# Editing a minibinder against a bacterial YbhB/YbcL protein

The target was a bacterial Raf kinase inhibitor-like protein of the YbhB/YbcL family.

Target sequence: MDISSPAFNDGGFIPDNYTCTSYNLSPPLKWDDVPAGTESFALICDDPDAPFGTWVHWVIFNIPKDVRSLDENVLKVSHLDNGIMQGINSFGKFGYGGPCPPPGSAHHYFFKLYALDKNLRITGEITGEKLISAIKGHILEETQLVGLYRR

Starting 73-residue binder: DEERREAFRRAFRHFLRLFAPVAAKVSSEEELIAVKEFLMWQLEPEMRRDGVDVDEFRAEFEAFIREQWRRRR

Co-folded model of the target and the binder:
């Protein structure tokens, strides 16, 4: 299973449009080579380079098993069409919050995609940590796309 | 005006909600200021979009930190 973006290469810089310095849109994403038995996908975007612990930028889950892409600018709400759900990021908001590092060295932003053997039944608001706990033992395959950003 | 004051109060509550858990893990006034500065970088763009005077906000939150620290001594 491989995840990519038409907007930036793996290990490349994330364009300003997908960061707090401009429109703060979620980037477009694509994936392929999905394992047999996949019933849903989950994705977490996080920055482990943040000074006070990992900063979670995006929590999205229950992506249907037949979906192979997300267009840019996913709505910043808890419930999307087709049963897709989003959790609370470290900014305290639903959906995507783009790179917003302090001036200095580039930070690494990991878009981690998980192919899951089930749909998740989540009650209440979920964070990245809680999502990871909920999918433990249900991950068929994981892959990541790494973006860089600095200002 | 009244909309601007309300936006400021919302921003203050939101910032404090993110600040408090991290602040509980540090043990000096300098570390508290460092946490505040990090959060300012994360939240400043939203504050500006909401019409919050970021310079005023920074000063008021820093004064809040120094008052809370003084009371803990």
């Amino acid at each position: 299973m491989d995840i990519s973006s038409p907007a930036f290469n793996d290990g490349g810089f994330i364009p300003d449009n997908y960061t707090c310095t401009s429109y703060n849109l979620s980037p477009p994403l694509k994936w392929d080579d999905v394992p047999a038995g996949t019933e849903s996908f989950a994705l977490i975007c996080d920055d482990p380079d943040a000074p006070f612990g990992t900063w979670v930028h995006w929590v999205i889950f229950n992506i249907p098993k037949d979906v192979r892409s997300l267009d840019e600018n996913v709505l910043k709400v808890s419930h999307l069409d087709n049963g897709i759900m989003q959790g609370i990021n470290s900014f305290g908001k639903f959906g995507y919050g783009g790179p917003c590092p302090p001036p200095g060295s580039a930070h690494h932003y990991f878009f981690k995609l998980y192919a899951l053997d089930k749909n998740l039944r989540i009650t209440g608001e979920i964070t990245g940590e809680k999502l990871i706990s909920a999918i433990k033992g249900h991950i068929l395959e994981e892959t990541q796309l790494v973006g860089l950003y600095r200002r | 005006d009244e909309e601007r004051r309300e936006a400021f109060r919302r921003a203050f509550r939101h910032f404090l909600r993110l600040f408090a858990p991290v602040a509980a893990k540090v043990s000096s006034e300098e570390e508290l200021i460092a946490v505040k500065e990090f959060l300012m970088w994360q939240l400043e763009p939203e504050m500006r979009r909401d019409g919050v005077d970021v310079d005023e906000f920074r000063a008021e939150f820093e004064a809040f930190i120094r008052e809370q620290w003084r009371r803990r001594r």

All structures and effects on binding described here came from prediction, not laboratory measurement.

The binder rested two helices against a surface made mostly of loops. On helix 1, H14 and L18 met target F91, and V22 met target F52. On helix 2, F38 lay against target A50, P51, F52, W55 and P102, while Q42 hydrogen-bonded to the backbone of target C100 and E46 formed a salt bridge with target K93.

Each step edited the best design so far, called the reference, which changed only when a variant improved on it.

## 1. L43→F and P45→L

On helix 2, L43 grazed target F91, and P45 sat against target C20 and C100. On this prediction, the edits would make binding much weaker. F43 leaned on target F91, but L45 kept only target C20. Proline's compact ring may fit that spot better, though either edit could have been responsible.

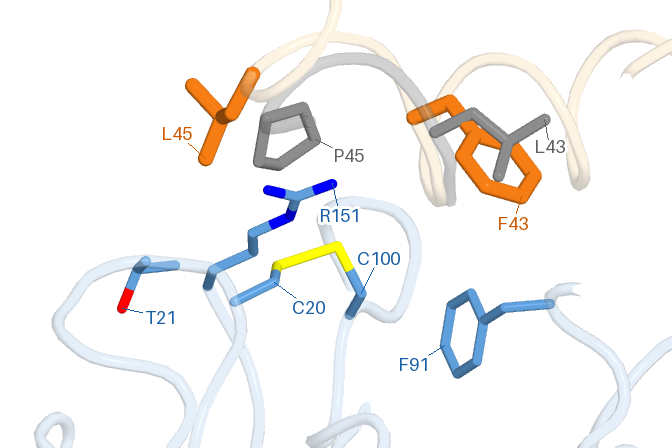
P45→L and L43→F near target C20, F91 and C100, with old side chains gray, new ones orange and target residues blue. Throughout, dashed lines are the polar contacts of just the one model drawn; some don't hold up in repeat predictions, and the text doesn't count them.

## 2. E29→L and V35→F

E29 had no steady target contact, and V35 touched target F52. The pair was predicted to enhance affinity and became the reference. L29 stayed clear of the target, while F35 met target F52. An aromatic ring plausibly covered it better than valine, although L29 may have contributed.

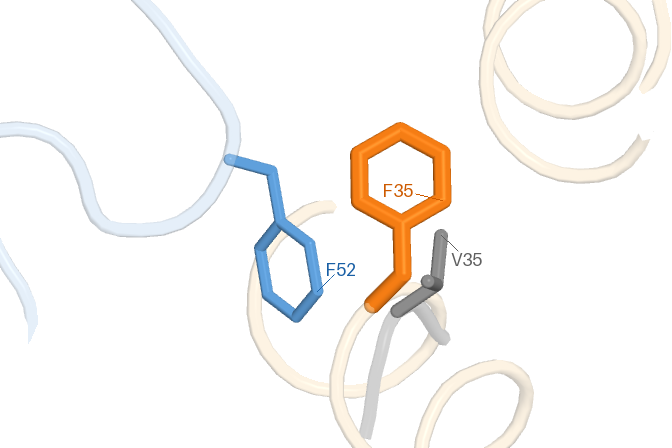
V35→F beside target F52.

## 3. A34→R and F35→M

A34 brushed target F52, and F35 rested on it. This variant was expected to be far less able to bind. M35 still reached target F52, but R34 found no steady partner. Helix 1 contacts rearranged, and the Q42 hydrogen bond and E46 salt bridge disappeared, suggesting that the whole binder had shifted.

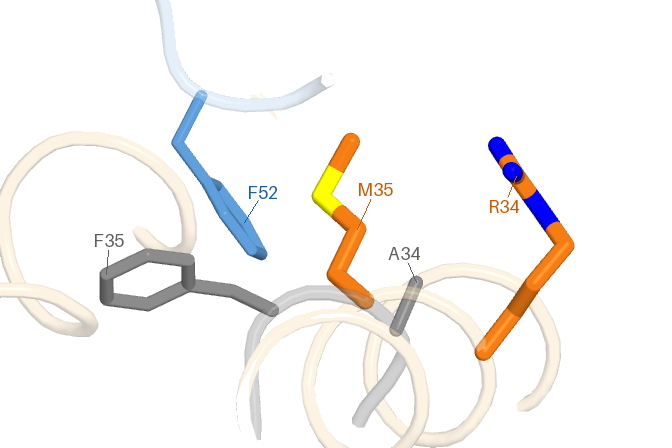
F35→M and A34→R beside target F52.

## 4. E31→K and F35→A

E31 only skimmed target F52, F35's partner. With these edits, the modelled binder gripped the target worse. K31 remained marginal, and A35 still touched target F52. A methyl group buries less surface than a ring, a likely cost, though the charge reversal could also have mattered.

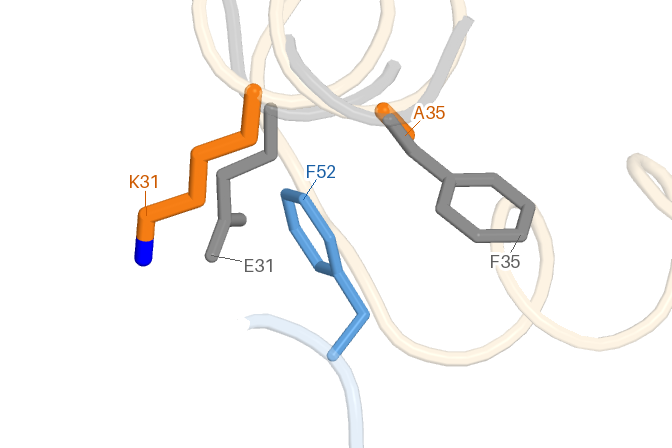
F35→A and E31→K beside target F52.

## 5. L18→M and V22→A

L18 lay against target F91, and V22 against target F52. The edited sequence was predicted to bind much more loosely. M18 kept its partner, but A22 seemed too short to reach. Binder V26 picked up target F52 as F38 lost it, and H14 and L43 also lost contacts.

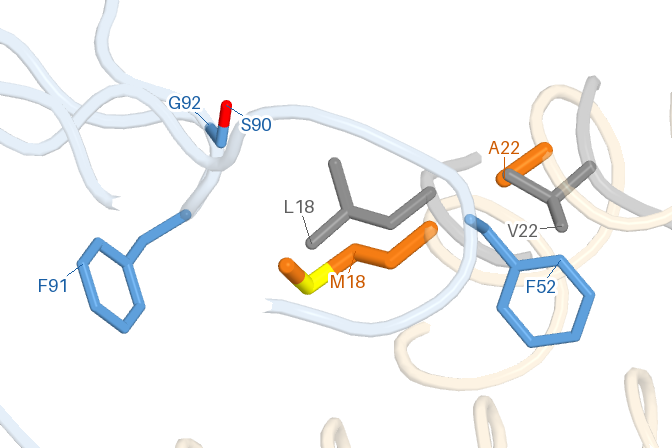
L18→M and V22→A near target F52, S90, F91 and G92.

## 6. H14→N and L43→F

H14 hydrogen-bonded to the backbone of target F91 and touched target G92, while L43 leaned on target F91. The prediction was for much weaker binding. F43 reached target W55 as well as F91, but N14 only grazed target F91, and L18 lost it. The missing hydrogen bond was a plausible cause, though L43→F had also featured in step 1's decline.

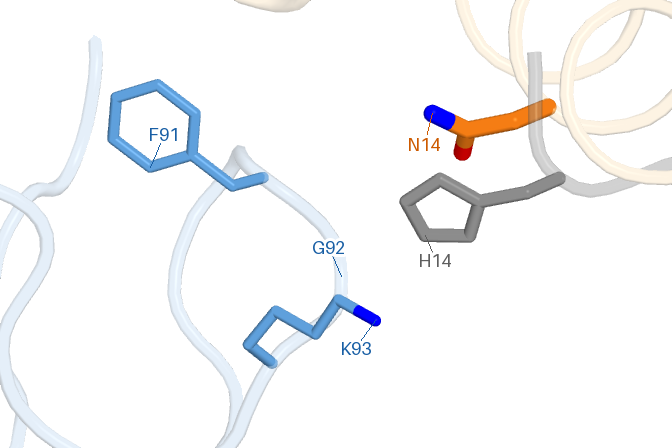
H14→N near target F91, G92 and K93.

## 7. H14→T and E46→N

These edits replaced H14, bonded to the backbone of target F91, and E46, paired with target K93. They were predicted to reduce affinity sharply. T14 and N46 made only glancing contact with those partners. Threonine was probably too short for the hydrogen bond, and neutral asparagine cannot form a salt bridge.

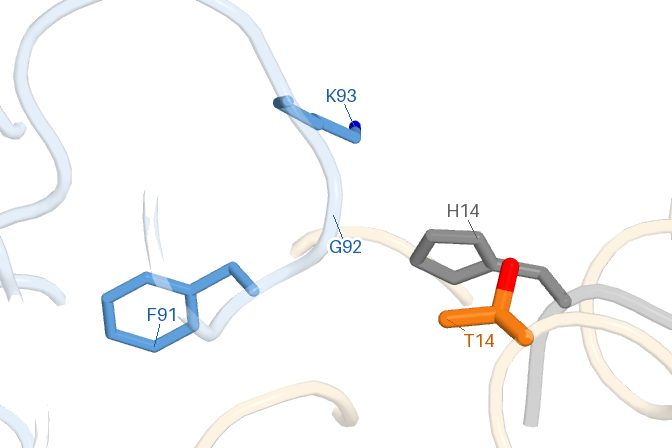
H14→T near target F91, G92 and K93.

## 8. F38→N and L39→R

F38 nestled among target A50, P51, F52, W55 and P102, and L39 touched target W55. The variant was expected to be far less able to bind. It could not be placed reliably on the target, so its contacts were unknown. Polar and charged side chains presumably suited this nonpolar patch poorly.

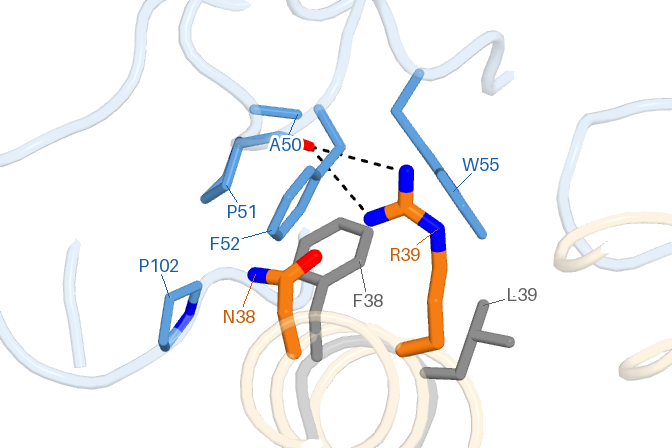
F38→N and L39→R with target A50, P51, F52, W55 and P102.

## 9. E31→L and F35→I

E31 lay at the fringe of target F52, and F35 directly against it. With these edits, the computed grip was worse. L31 brushed target P51 and I35 kept target F52, while H14 lost target G92 and L43 lost target F91. Hydrophobicity alone seemed insufficient at position 35, where a flat ring may fit better.

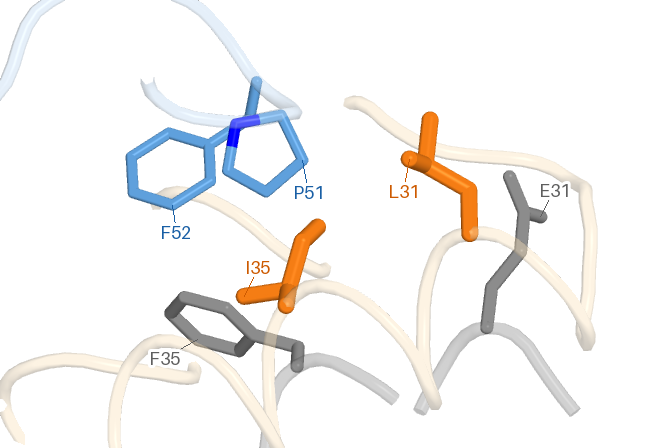
F35→I and E31→L near target P51 and F52.

## 10. I33→L and F35→W

I33 had no steady target contact, and F35 met target F52. The edited sequence was predicted to bind more tightly and became the reference. L33 stayed off the target, while W35 spanned target F52 and W55. Binder V26 and A34 gained target F52, although F38 lost it and L43 lost target F91. The broader indole ring probably helped, but it was not tested alone.

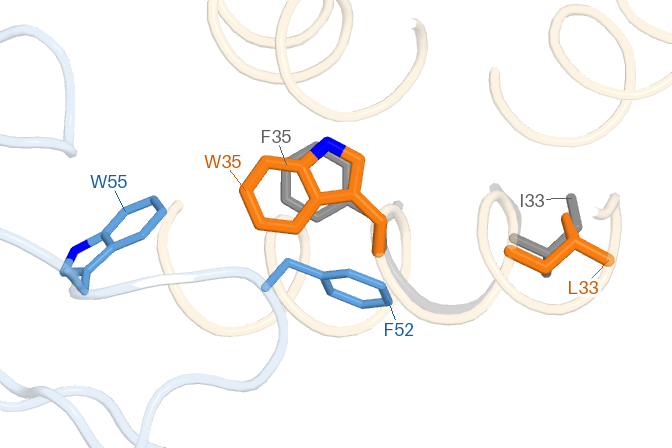
F35→W and I33→L near target F52 and W55.

## 11. L18→I and P45→F

L18 touched target F91, and P45 touched target C20 and C100. On this prediction, the edits would make binding much weaker. I18 added target W55, F45 traded target C100 for Y23 and N24, and binder E44 formed a salt bridge with target R151. These gains apparently could not offset a disturbed fit, which also separated H14 from target G92.

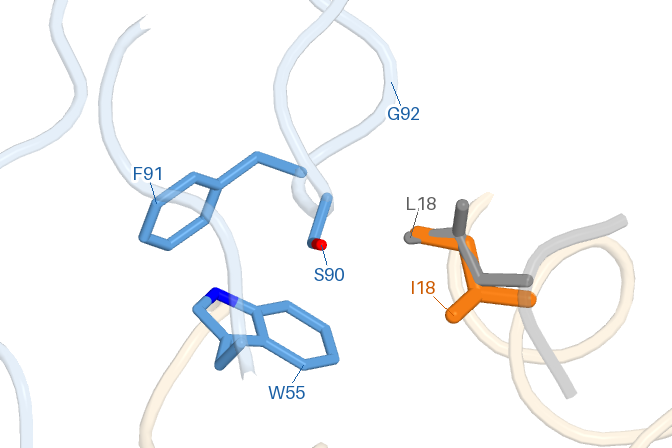
L18→I near target W55, S90, F91 and G92.

## 12. R13→A and P45→F

R13 had no steady target contact, while P45 sat on target C20 and C100. The pair was predicted to reduce affinity. A13 stayed clear, and F45 touched only target C20. Like leucine before it, phenylalanine missed target C100, perhaps being too bulky. The milder drop than in step 11 hinted that L18→I had carried its own cost.

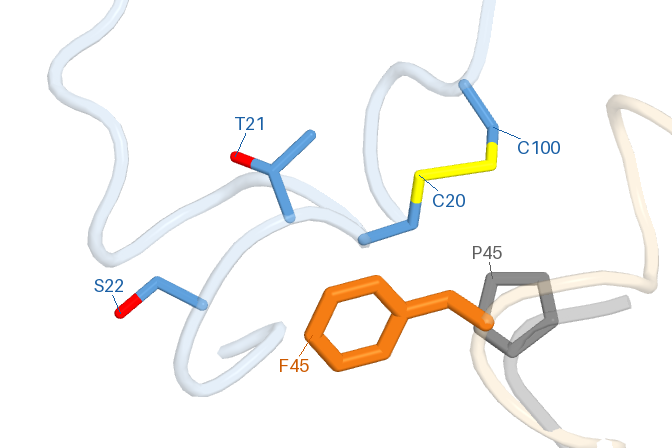
P45→F near target C20, T21, S22 and C100.

## 13. V22→L and F38→W

V22 met target F52, and F38 lay against target A50, P51, W55 and P102. The variant was expected to be better able to bind and became the reference. L22 kept target F52, while W38 retained phenylalanine's partners and added target F52 and H107. L43 regained target F91, and V26 left target F52. The larger side chains likely filled the interface more completely, though their shares could not be separated.

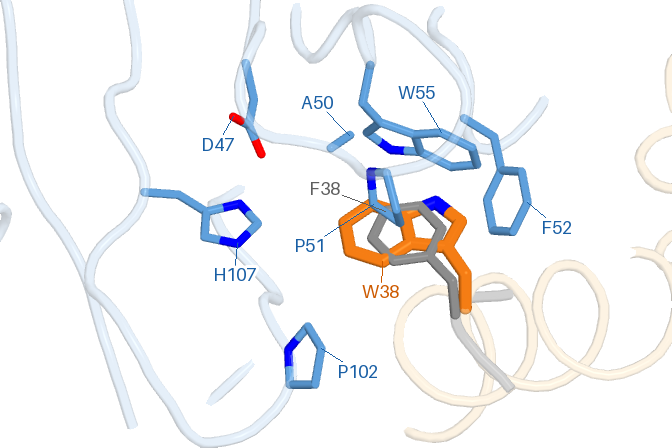
F38→W among target D47, A50, P51, F52, W55, P102 and H107.

## 14. L22→Y and E46→N

L22 rested on target F52, and E46 paired with target K93. With these edits, the modelled binder gripped far worse. Y22 kept target F52, and binder W41 gained target P101 and a hydrogen bond to the backbone of target C100, but N46 had no steady contact. As in step 7, the lost salt bridge was a likely cost, and tyrosine's bulk may have added another.

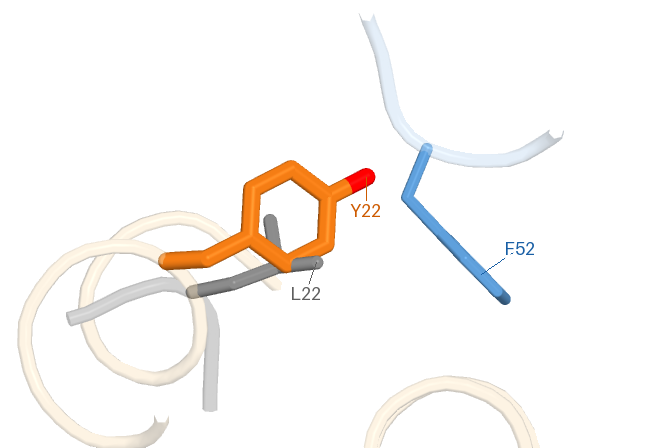
L22→Y beside target F52.

## 15. H14→N and P45→V

H14 engaged target F91 and G92, and P45 engaged target C20 and C100. The edited sequence was predicted to bind much more loosely. No trustworthy arrangement of the complex emerged, so contacts could not explain the result. Disturbing two separate footholds may have left the binder poorly anchored.

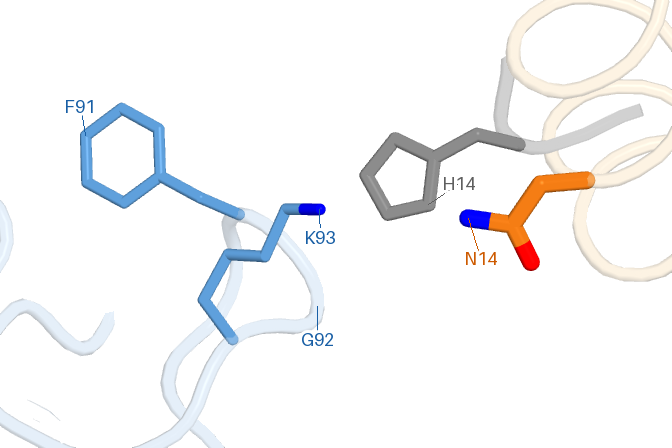
H14→N near target F91, G92 and K93, with the variant laid onto the earlier design's pose.

## 16. H14→L and L22→F

H14 bonded to the backbone of target F91, and L22 touched target F52. The prediction was for weaker binding. F22 kept target F52, but L14 merely skimmed target F91, G92 and K93. Leucine's side chain cannot hydrogen-bond, a likely cost, though F22 may also have fitted less well.

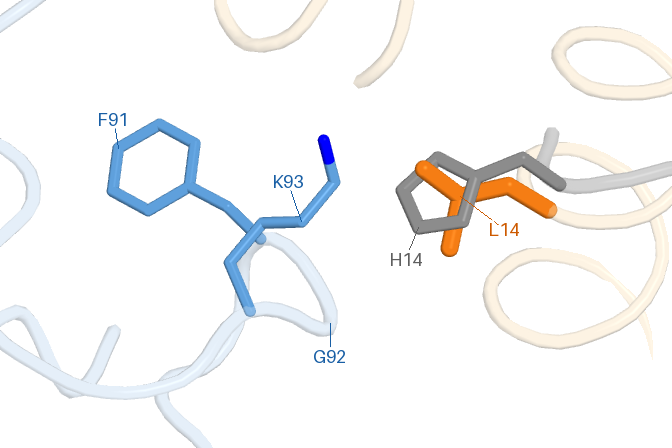
H14→L near target F91, G92 and K93.

## The best design and its lessons

The step 13 design was best overall, carrying V22→L, E29→L, I33→L, V35→W and F38→W. Its interface was modelled with confidence, and its predicted binding was far better than the starting design's.

Final sequence: DEERREAFRRAFRHFLRLFAPLAAKVSSLEELLAWKEWLMWQLEPEMRRDGVDVDEFRAEFEAFIREQWRRRR

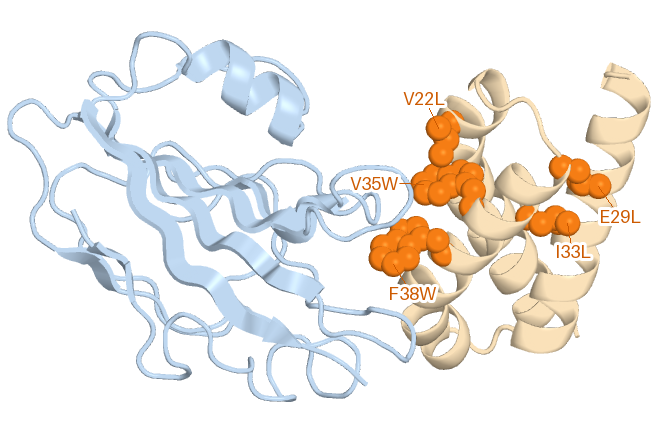
The whole final complex, with the target pale blue, the binder pale orange and side chains that differ from the start as orange spheres.

Since edits came in pairs, lessons about single positions are inferences. The predictions favored large aromatics at binder positions 35 and 38, with tryptophans covering target F52 and W55 and their neighbors. Around them, they favored leucines: L22 on target F52, L39 on target W55, and L18 and L43 on target F91.

They also favored keeping H14 for the backbone of target F91, E46 for target K93, and compact P45 against target C20 and C100. Binder Q42, bonded to the backbone of target C100, and W41, against target P102, P103 and R151, belonged to the interface but were never varied.

The predictions argued against polar or charged residues at 34, 38 and 39, nonaromatic residues at 35, alanine or aromatics at 22, and bulk at 43 and 45. Extra contacts alone were a poor guide, especially when a hydrogen bond or salt bridge was lost along the way.